The target was a DUF5753 domain-containing protein from Thermomonosporaceae, possibly a single domain of a longer chain. The site spanned a helical face, neighbouring strands and loops, and the binder was a nanobody.

Target sequence: MLRIYSSQLIPALLQTPAYARALLFEGREPGIDAMVEARMARQQILTKESPADLWILLAETAMACLVGGRMVMREQLAKLLKVSELPNVMLRIVPNTAGANAGLDGPFKVIKVREGQVGYVEAPTGGRLVPEAAEVDGLLDRFDRIGAVALPVDSSRSLIKHLMEALT

Starting nanobody: EVQLQASGGGLVQPGGSLRLSCAASGISLRELVMSWYRQAPGKQREVVATIDVAGLTNYQDSVEGRFTISRDMAKNTVYLQMNSLKPEDTAVYFCNAENLVRSGAYYWGQGTQVTVSS

The two are predicted to dock like this:
Amino acid sequence: MLRIYSSQLIPALLQTPAYARALLFEGREPGIDAMVEARMARQQILTKESPADLWILLAETAMACLVGGRMVMREQLAKLLKVSELPNVMLRIVPNTAGANAGLDGPFKVIKVREGQVGYVEAPTGGRLVPEAAEVDGLLDRFDRIGAVALPVDSSRSLIKHLMEALT
Amino acid sequence: EVQLQASGGGLVQPGGSLRLSCAASGISLRELVMSWYRQAPGKQREVVATIDVAGLTNYQDSVEGRFTISRDMAKNTVYLQMNSLKPEDTAVYFCNAENLVRSGAYYWGQGTQVTVSS
Repeated sequence: MLRIYSSQLIPALLQTPAYARALLFEGREPGIDAMVEARMARQQILTKESPADLWILLAETAMACLVGGRMVMREQLAKLLKVSELPNVMLRIVPNTAGANAGLDGPFKVIKVREGQVGYVEAPTGGRLVPEAAEVDGLLDRFDRIGAVALPVDSSRSLIKHLMEALT
Repeated sequence: EVQLQASGGGLVQPGGSLRLSCAASGISLRELVMSWYRQAPGKQREVVATIDVAGLTNYQDSVEGRFTISRDMAKNTVYLQMNSLKPEDTAVYFCNAENLVRSGAYYWGQGTQVTVSS
């Protein structure tokens, strides 16, 4: 089980190759193509036999930045719609109209591992692993509070489709 | 200054084993997704194994069951245990680190040669 709140970028598990390449900067450095391929290969956890469950809360603002330009972003939004149809994926959007909410403190993840649950808090100066159960419970609480202002699944898909059509 | 130093390559017979090491300095493995990549002559660099900050691993299909990625947080080092080596595993192996928070921040180590030949 993976819970992801993302506020500025499309989560790596949902990225297209073109979107991922644009994030890794322009250039012809050796290894960028391999890094993009590695990121795509990690997405197999969503579609393999016994796939991982993925619950995503995505801020509308993460879809506003034209990473790679209009066409790259349009294809990225199309992928979000496709992946959101998987039975193991829940994708809900936190709309701009939600105003002040618990997601404004920044993105985070909660990941189920062998020994329980582990949090990961993202920050501009670097991320931190959160192994303590009490602090992980705080992140789960925050995820639920953000979810309280997120659109339902069907409305979230409609918003993504609207944004995608605006990029034509 | 962040540096990744890979070592442990060499010449080995088919069916043999090697253990590669990648020591990180200037940054903690706690913040990084660590990967091993390889590049054979005339081919593109490809990912072999990845371990994320939570310890979850991913392997290329051709090496799954033969290679094991692991890390030692006290030594700030990631390892690749390579067993049952085949001639097609011959390549230069590189360690790579990606910052999980900044998807555009990454670091490459110098390559170490692995040659599997009788």

Every structure and binding outcome here came from computation, with nothing measured. Numbering runs sequentially along each chain, without an antibody scheme. Each trial altered the incumbent, the best nanobody up to that point.

## Trial 1

Two CDR3 substitutions were made: valine 101 to lysine and tyrosine 106 to methionine. Val101 had rested on the target's Tyr120, Glu122 and Gly126, while Tyr106 lay against its Leu24, Glu29 and Met35, hydrogen-bonding to Glu29. The variant was predicted to bind more weakly. It had no reliable pose. Methionine could not replace the ring or hydroxyl, though lysine may also have contributed.

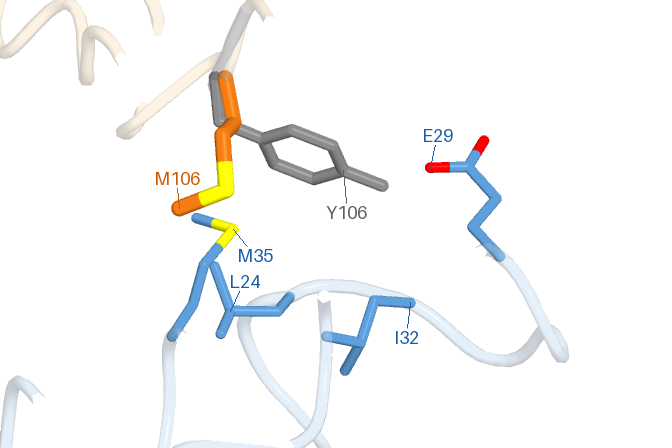
Tyrosine 106 to methionine, overlaid on the earlier pose near target Leu24, Glu29 and Met35, with the old side chain gray, the new orange and target residues blue. In every panel, a dashed line is a polar contact in that particular model; only those that persist from model to model count as bonds in the text.

## Trial 2

Valine 101 to serine was tested alone, at the contact with the target's Tyr120, Glu122 and Gly126. Predicted binding was essentially unchanged. Serine only grazed target Glu122 and Ala123, but the binder's Asn99 gained contact with Gly126, perhaps compensating for the lost packing.

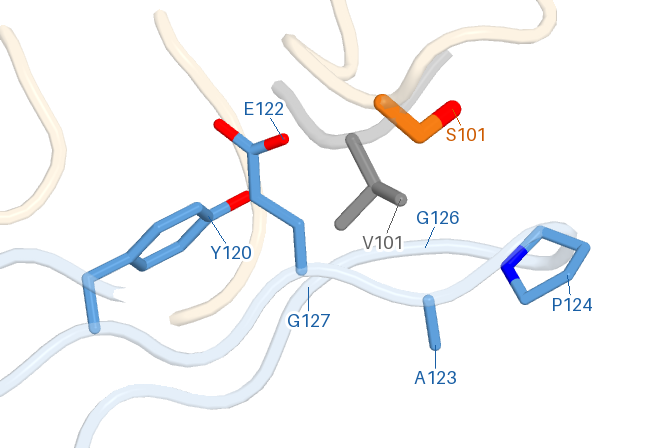
Valine 101 to serine, near target Tyr120, Glu122, Ala123 and Gly126.

## Trial 3

Glutamate 98 to arginine was paired with glycine 104 to phenylalanine in CDR3. Glu98 had formed salt bridges with the target's Arg39 and Arg42, and Gly104 had brushed its Leu23, Leu24 and Phe25. The predicted effect was strongly negative, and the pose became uncertain. A positive charge facing two arginines was a likely cause, although phenylalanine could also have crowded the loop.

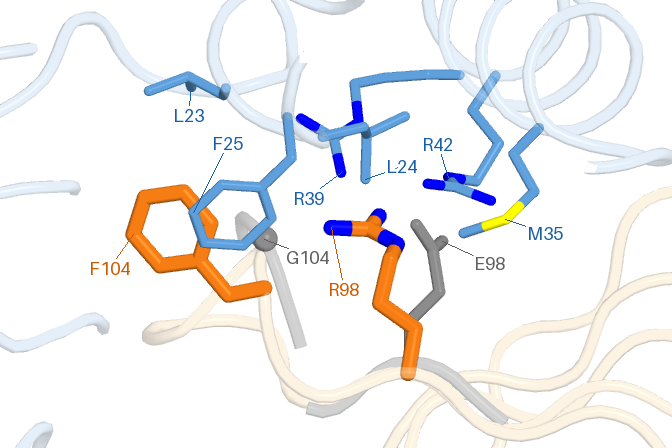
Glutamate 98 to arginine and glycine 104 to phenylalanine, overlaid on the earlier pose near target Leu23, Phe25, Arg39 and Arg42.

## Trial 4

Alanine 54 to glycine in CDR2 accompanied leucine 100 to glutamine in CDR3. The old residues had touched the target's Ile111 and Tyr120, respectively. The predicted effect was neutral. Glycine made only faint contacts, while glutamine met target Ala12 and Arg39 and hydrogen-bonded to Arg42. The binder's Gly104 also gained a backbone hydrogen bond with Leu23, so polar gains may have offset lost hydrophobic contact.

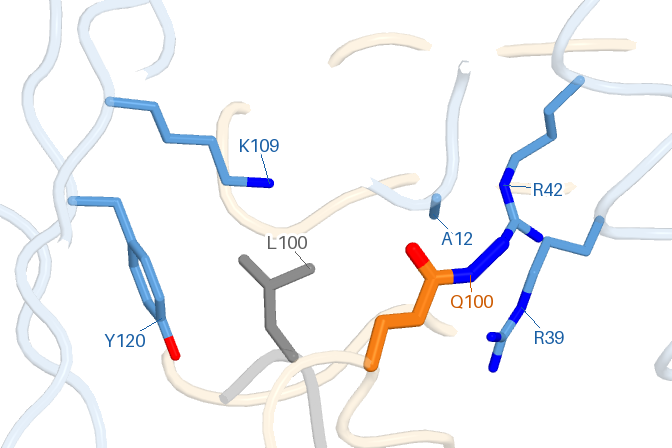
Leucine 100 to glutamine, near target Ala12, Arg39, Arg42 and Tyr120.

## Trial 5

The sole substitution was tyrosine 106 to isoleucine, removing the ring that touched the target's Leu24, Glu29 and Met35. This variant was predicted to bind much more weakly. No dependable pose emerged. Hydrophobicity alone seemed insufficient here: like methionine, isoleucine lacked tyrosine's flat face and hydrogen-bonding tip.

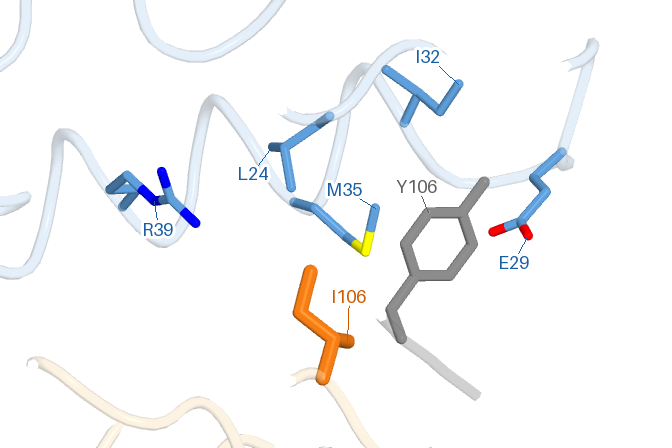
Tyrosine 106 to isoleucine, near target Leu24, Glu29 and Met35.

## Trial 6

Glutamate 31 to threonine in CDR1 came with serine 103 to tryptophan in CDR3. Glu31 had skimmed the target's Tyr120, Gly126 and Gly127, and Ser103 had made a backbone hydrogen bond to its Arg39. Predicted binding stayed about level. Threonine remained peripheral, and tryptophan settled against target Leu9, possibly trading the hydrogen bond for packing of similar worth.

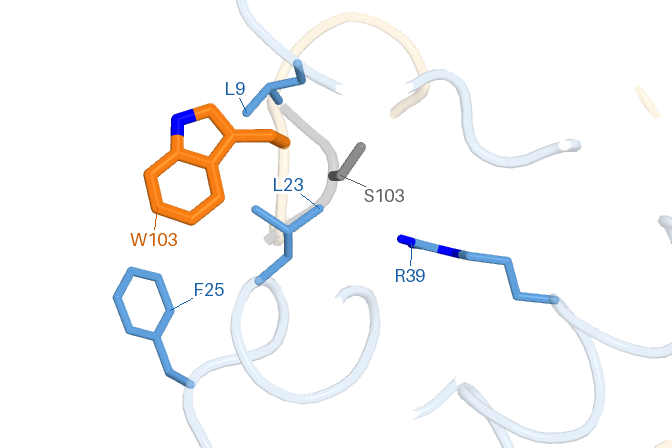
Serine 103 to tryptophan, near target Leu9, Leu23, Phe25 and Arg39.

## Trial 7

This trial combined asparagine 58 to glycine in CDR2 with valine 101 to tyrosine. Asn58 had lightly touched the target's Ala41 and Arg42, while Val101 sat against its Tyr120, Glu122 and Gly126. The predicted effect was negative. The complex could not be modelled with confidence. Tyrosine may have been too bulky where serine was tolerated, or glycine may have loosened CDR2.

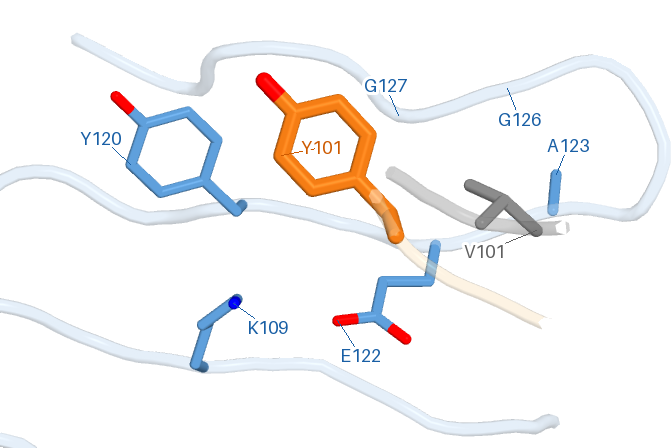
Valine 101 to tyrosine, near target Tyr120, Glu122 and Gly126.

## Trial 8

Serine 103 to tyrosine again replaced the residue whose backbone bonded to the target's Arg39. There was no appreciable change in predicted binding. Tyrosine leaned on target Leu23, and the binder's Glu31 gained a backbone hydrogen bond to Tyr120. Position 103 apparently had room for aromatic rings without profiting from them.

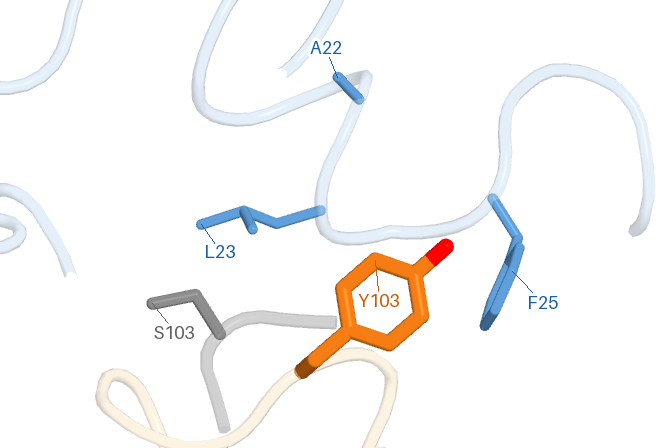
Serine 103 to tyrosine, with the old binder overlaid on the new pose, near target Ala22, Leu23 and Phe25.

## Trial 9

Asparagine 96 to phenylalanine and glutamate 98 to isoleucine were made together in CDR3. Asn96 had grazed the target's Met35, and Glu98 had paired with its Arg39 and Arg42. The nanobody was predicted to bind far more weakly, and its placement was unresolved. As in trial 3, losing the salt bridges offered an explanation, but neither trial isolated Glu98.

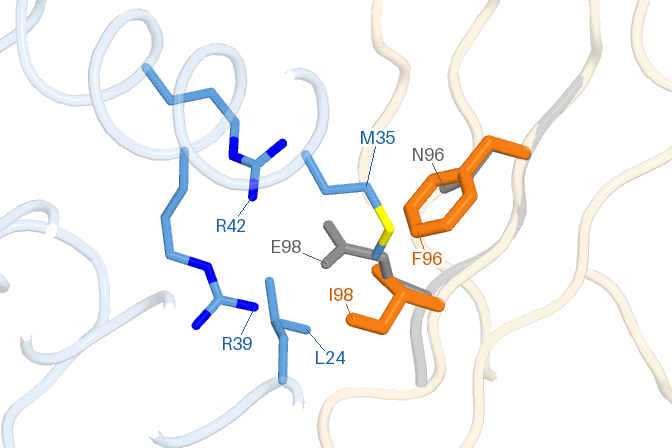
Asparagine 96 to phenylalanine and glutamate 98 to isoleucine, overlaid on the earlier pose near target Met35, Arg39 and Arg42.

## Trial 10

Alanine 54 to isoleucine joined serine 103 to proline. Ala54 had contacted the target's Ile111, and Ser103 had bonded through its backbone to target Arg39. The predicted effect was positive, and this variant became the incumbent. Ile54 reached across target Ile111, Tyr120 and Leu129, while Pro103 met Leu23 and Phe25. The binder's Gly104 gained a backbone hydrogen bond with Leu23, though Tyr106 stopped packing against Glu29. Fuller hydrophobic coverage, a stiffer CDR3 or both could have helped.

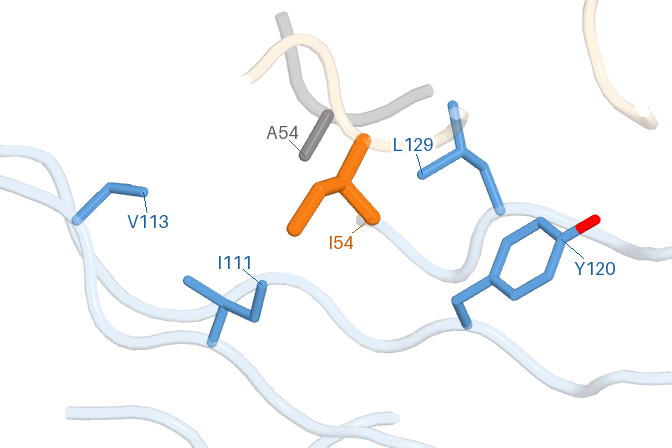
Alanine 54 to isoleucine, near target Ile111, Val113, Tyr120 and Leu129.

## Trial 11

In CDR1, valine 33 to phenylalanine enlarged a side chain that had only brushed the target's Arg42. The variant was predicted to bind much more weakly than the incumbent. No credible pose was found. The light contact may have concealed a tight space that suited valine's shape.

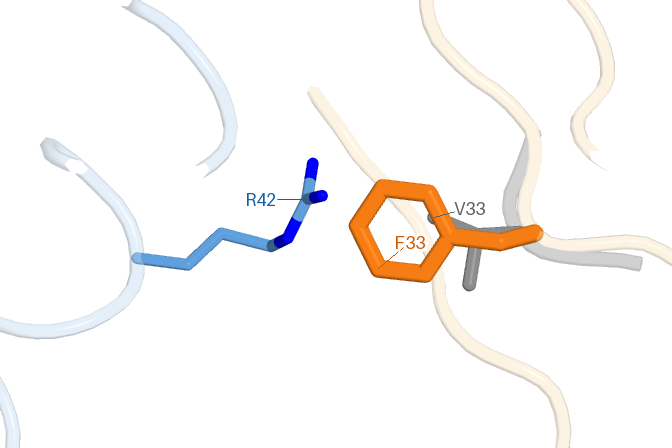
Valine 33 to phenylalanine, overlaid on the earlier pose beside target Arg42.

## Trial 12

Valine 53 to leucine in CDR2 was paired with proline 103 to valine. Val53 had rested on the target's Tyr120, and Pro103 on its Leu23 and Phe25. The predicted effect was negligible. Both replacements kept those contacts, with Leu53 adding target Leu129 and Val103 adding Leu9. Elsewhere, the binder's Leu100 reached Ala12 and Tyr106 regained Glu29. Extra contacts brought no advantage, and proline's rigidity appeared dispensable.

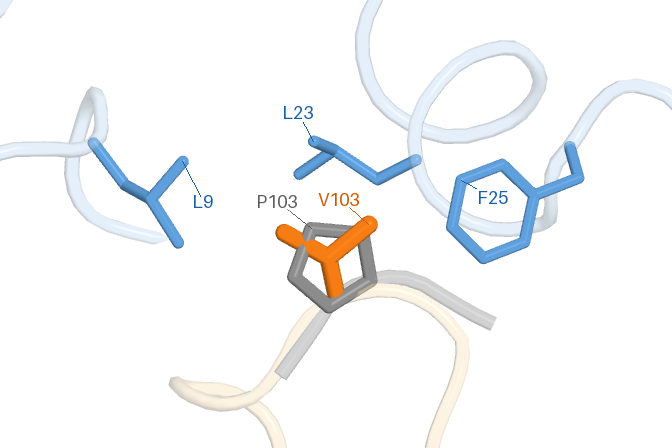
Proline 103 to valine, near target Leu9, Leu23 and Phe25.

## Trial 13

Asparagine 58 to phenylalanine was tested alone, where the amide had skimmed the target's Ala41 and Arg42. This nanobody was predicted to bind more tightly and took over as incumbent. The ring lay against target Arg42 and Ile45. It probably covered helix surface that asparagine had left exposed, since both isoleucine and the long arginine side chain can pack against an aromatic face.

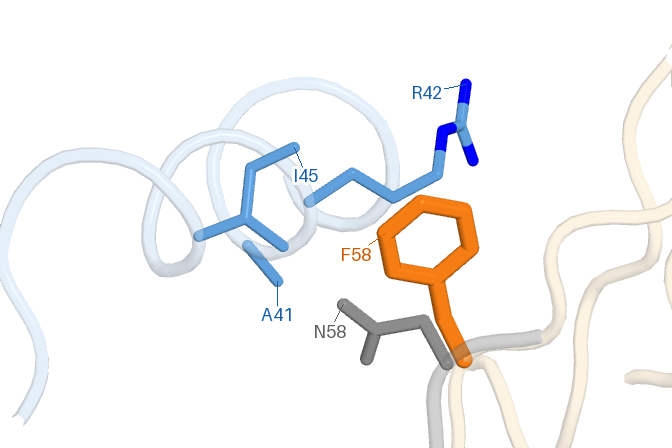
Asparagine 58 to phenylalanine, near target Ala41, Arg42 and Ile45.

## Trial 14

CDR1 received arginine 30 to leucine and leucine 32 to valine. Arg30 had made a backbone hydrogen bond to the target's Tyr120, while Leu32 had no persistent target contact. Predicted binding remained about the same. Leu30 kept the bond, which needed no particular side chain, and touched target Leu129. Val32 stayed clear of the target. The binder's Leu56 lost contact with Ile111, perhaps cancelling any gain.

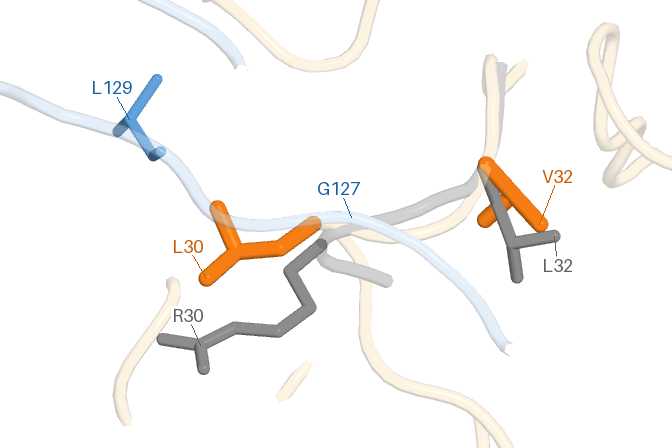
Arginine 30 to leucine and leucine 32 to valine, near target Gly127 and Leu129.

## Trial 15

Leucine 56 to asparagine in CDR2 came with asparagine 99 to serine in CDR3. Leu56 had lain against the target's Ile111, whereas Asn99 had no lasting target contact. The predicted effect was strongly positive, making this the incumbent. The pose shifted, with Asn56 touching target Ile45 and hydrogen-bonding to Lys48. The binder's Arg30, Val33 and Val47 gained packing against Leu129, Arg42 and Glu37, respectively, while its Glu31, Tyr37 and Arg45 each lost a contact. The amide may have anchored the new orientation, but Ser99, though still away from the target, could have reshaped CDR3.

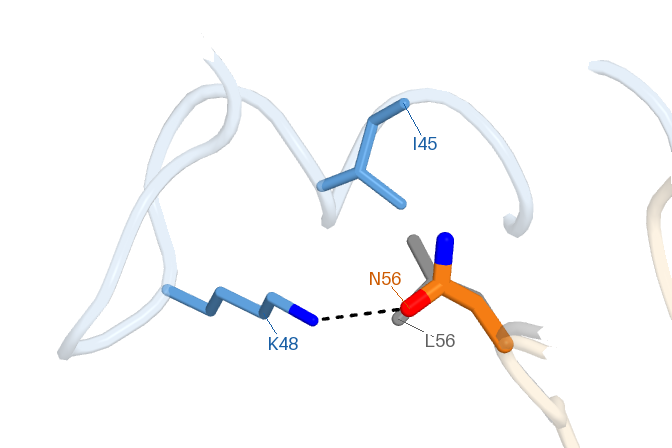
Leucine 56 to asparagine, with the old binder overlaid on the new pose, near target Ile45 and Lys48.

## Trial 16

Valine 33 to proline was combined with proline 103 to arginine. In the incumbent, Val33 had pressed against the target's Arg42, and Pro103 against its Glu122. The variant was predicted to bind far more weakly. Pro33 still touched Arg42 and Arg103 met target Leu23, but the pose moved. Despite new contacts along the helical side, the binder's Arg30, Leu100 and Val101 all lost their hold on target Tyr120. That loss probably mattered, although either substitution could have caused it.

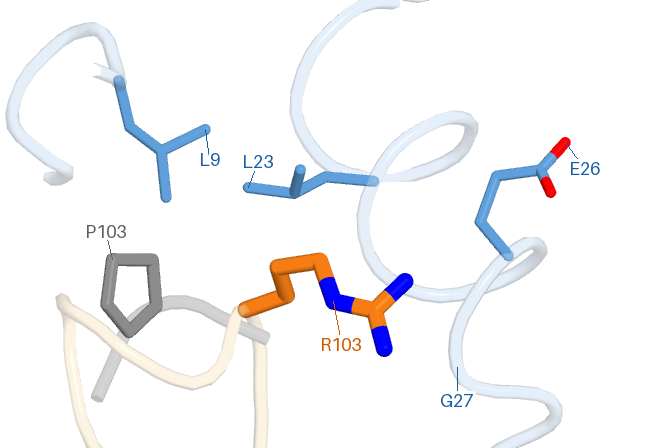
Proline 103 to arginine, with the old binder overlaid on the new pose, near target Leu9, Leu23 and Glu26.

## What the predictions favored

The best design came from trial 15 and carried Ile54, Asn56, Phe58, Ser99 and Pro103. It had a confidently modelled interface and was predicted to bind far more tightly than the starting nanobody.

Final nanobody: EVQLQASGGGLVQPGGSLRLSCAASGISLRELVMSWYRQAPGKQREVVATIDVIGNTFYQDSVEGRFTISRDMAKNTVYLQMNSLKPEDTAVYFCNAESLVRPGAYYWGQGTQVTVSS

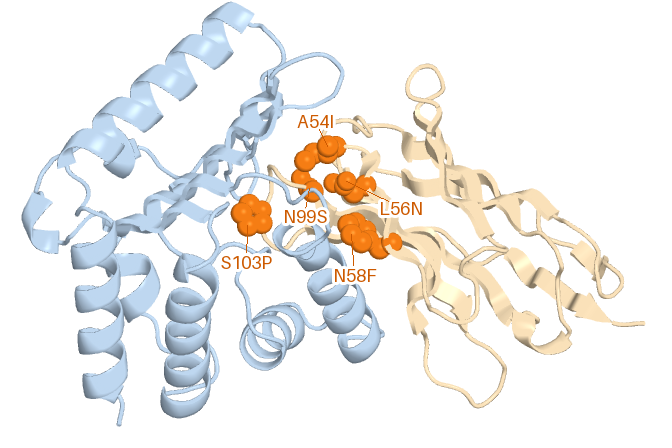
The final complex, with the target pale blue, the binder pale orange and side chains differing from the start shown as orange spheres.

The predictions favored an acidic residue at binder position 98, facing target Arg39 and Arg42, and tyrosine at 106, which finally lay against Leu24, Glu29 and Met35 and hydrogen-bonded to Arg39. Framework residues Tyr37, Val47 and Trp108 supported this side but were never varied.

In CDR2, the clearest preference was an aromatic ring at 58, covering target Ala41, Arg42, Gln44 and Ile45. A larger hydrophobic residue at 54, against Leu2 and Ile111, and a small amide at 56, near Lys48, were favored only alongside Pro103 and Ser99, respectively. The binder's Arg30, Glu31, Leu100 and Val101 gathered around target Tyr120, though each could be replaced without predicted loss in at least one variant. Position 103 accepted varied uncharged side chains.

The predictions argued against an aliphatic residue at 106 or a bulky ring at 33. From paired substitutions only, they also cautioned against removing the negative charge at 98, placing large residues at 101, and combining proline at 33 with arginine at 103.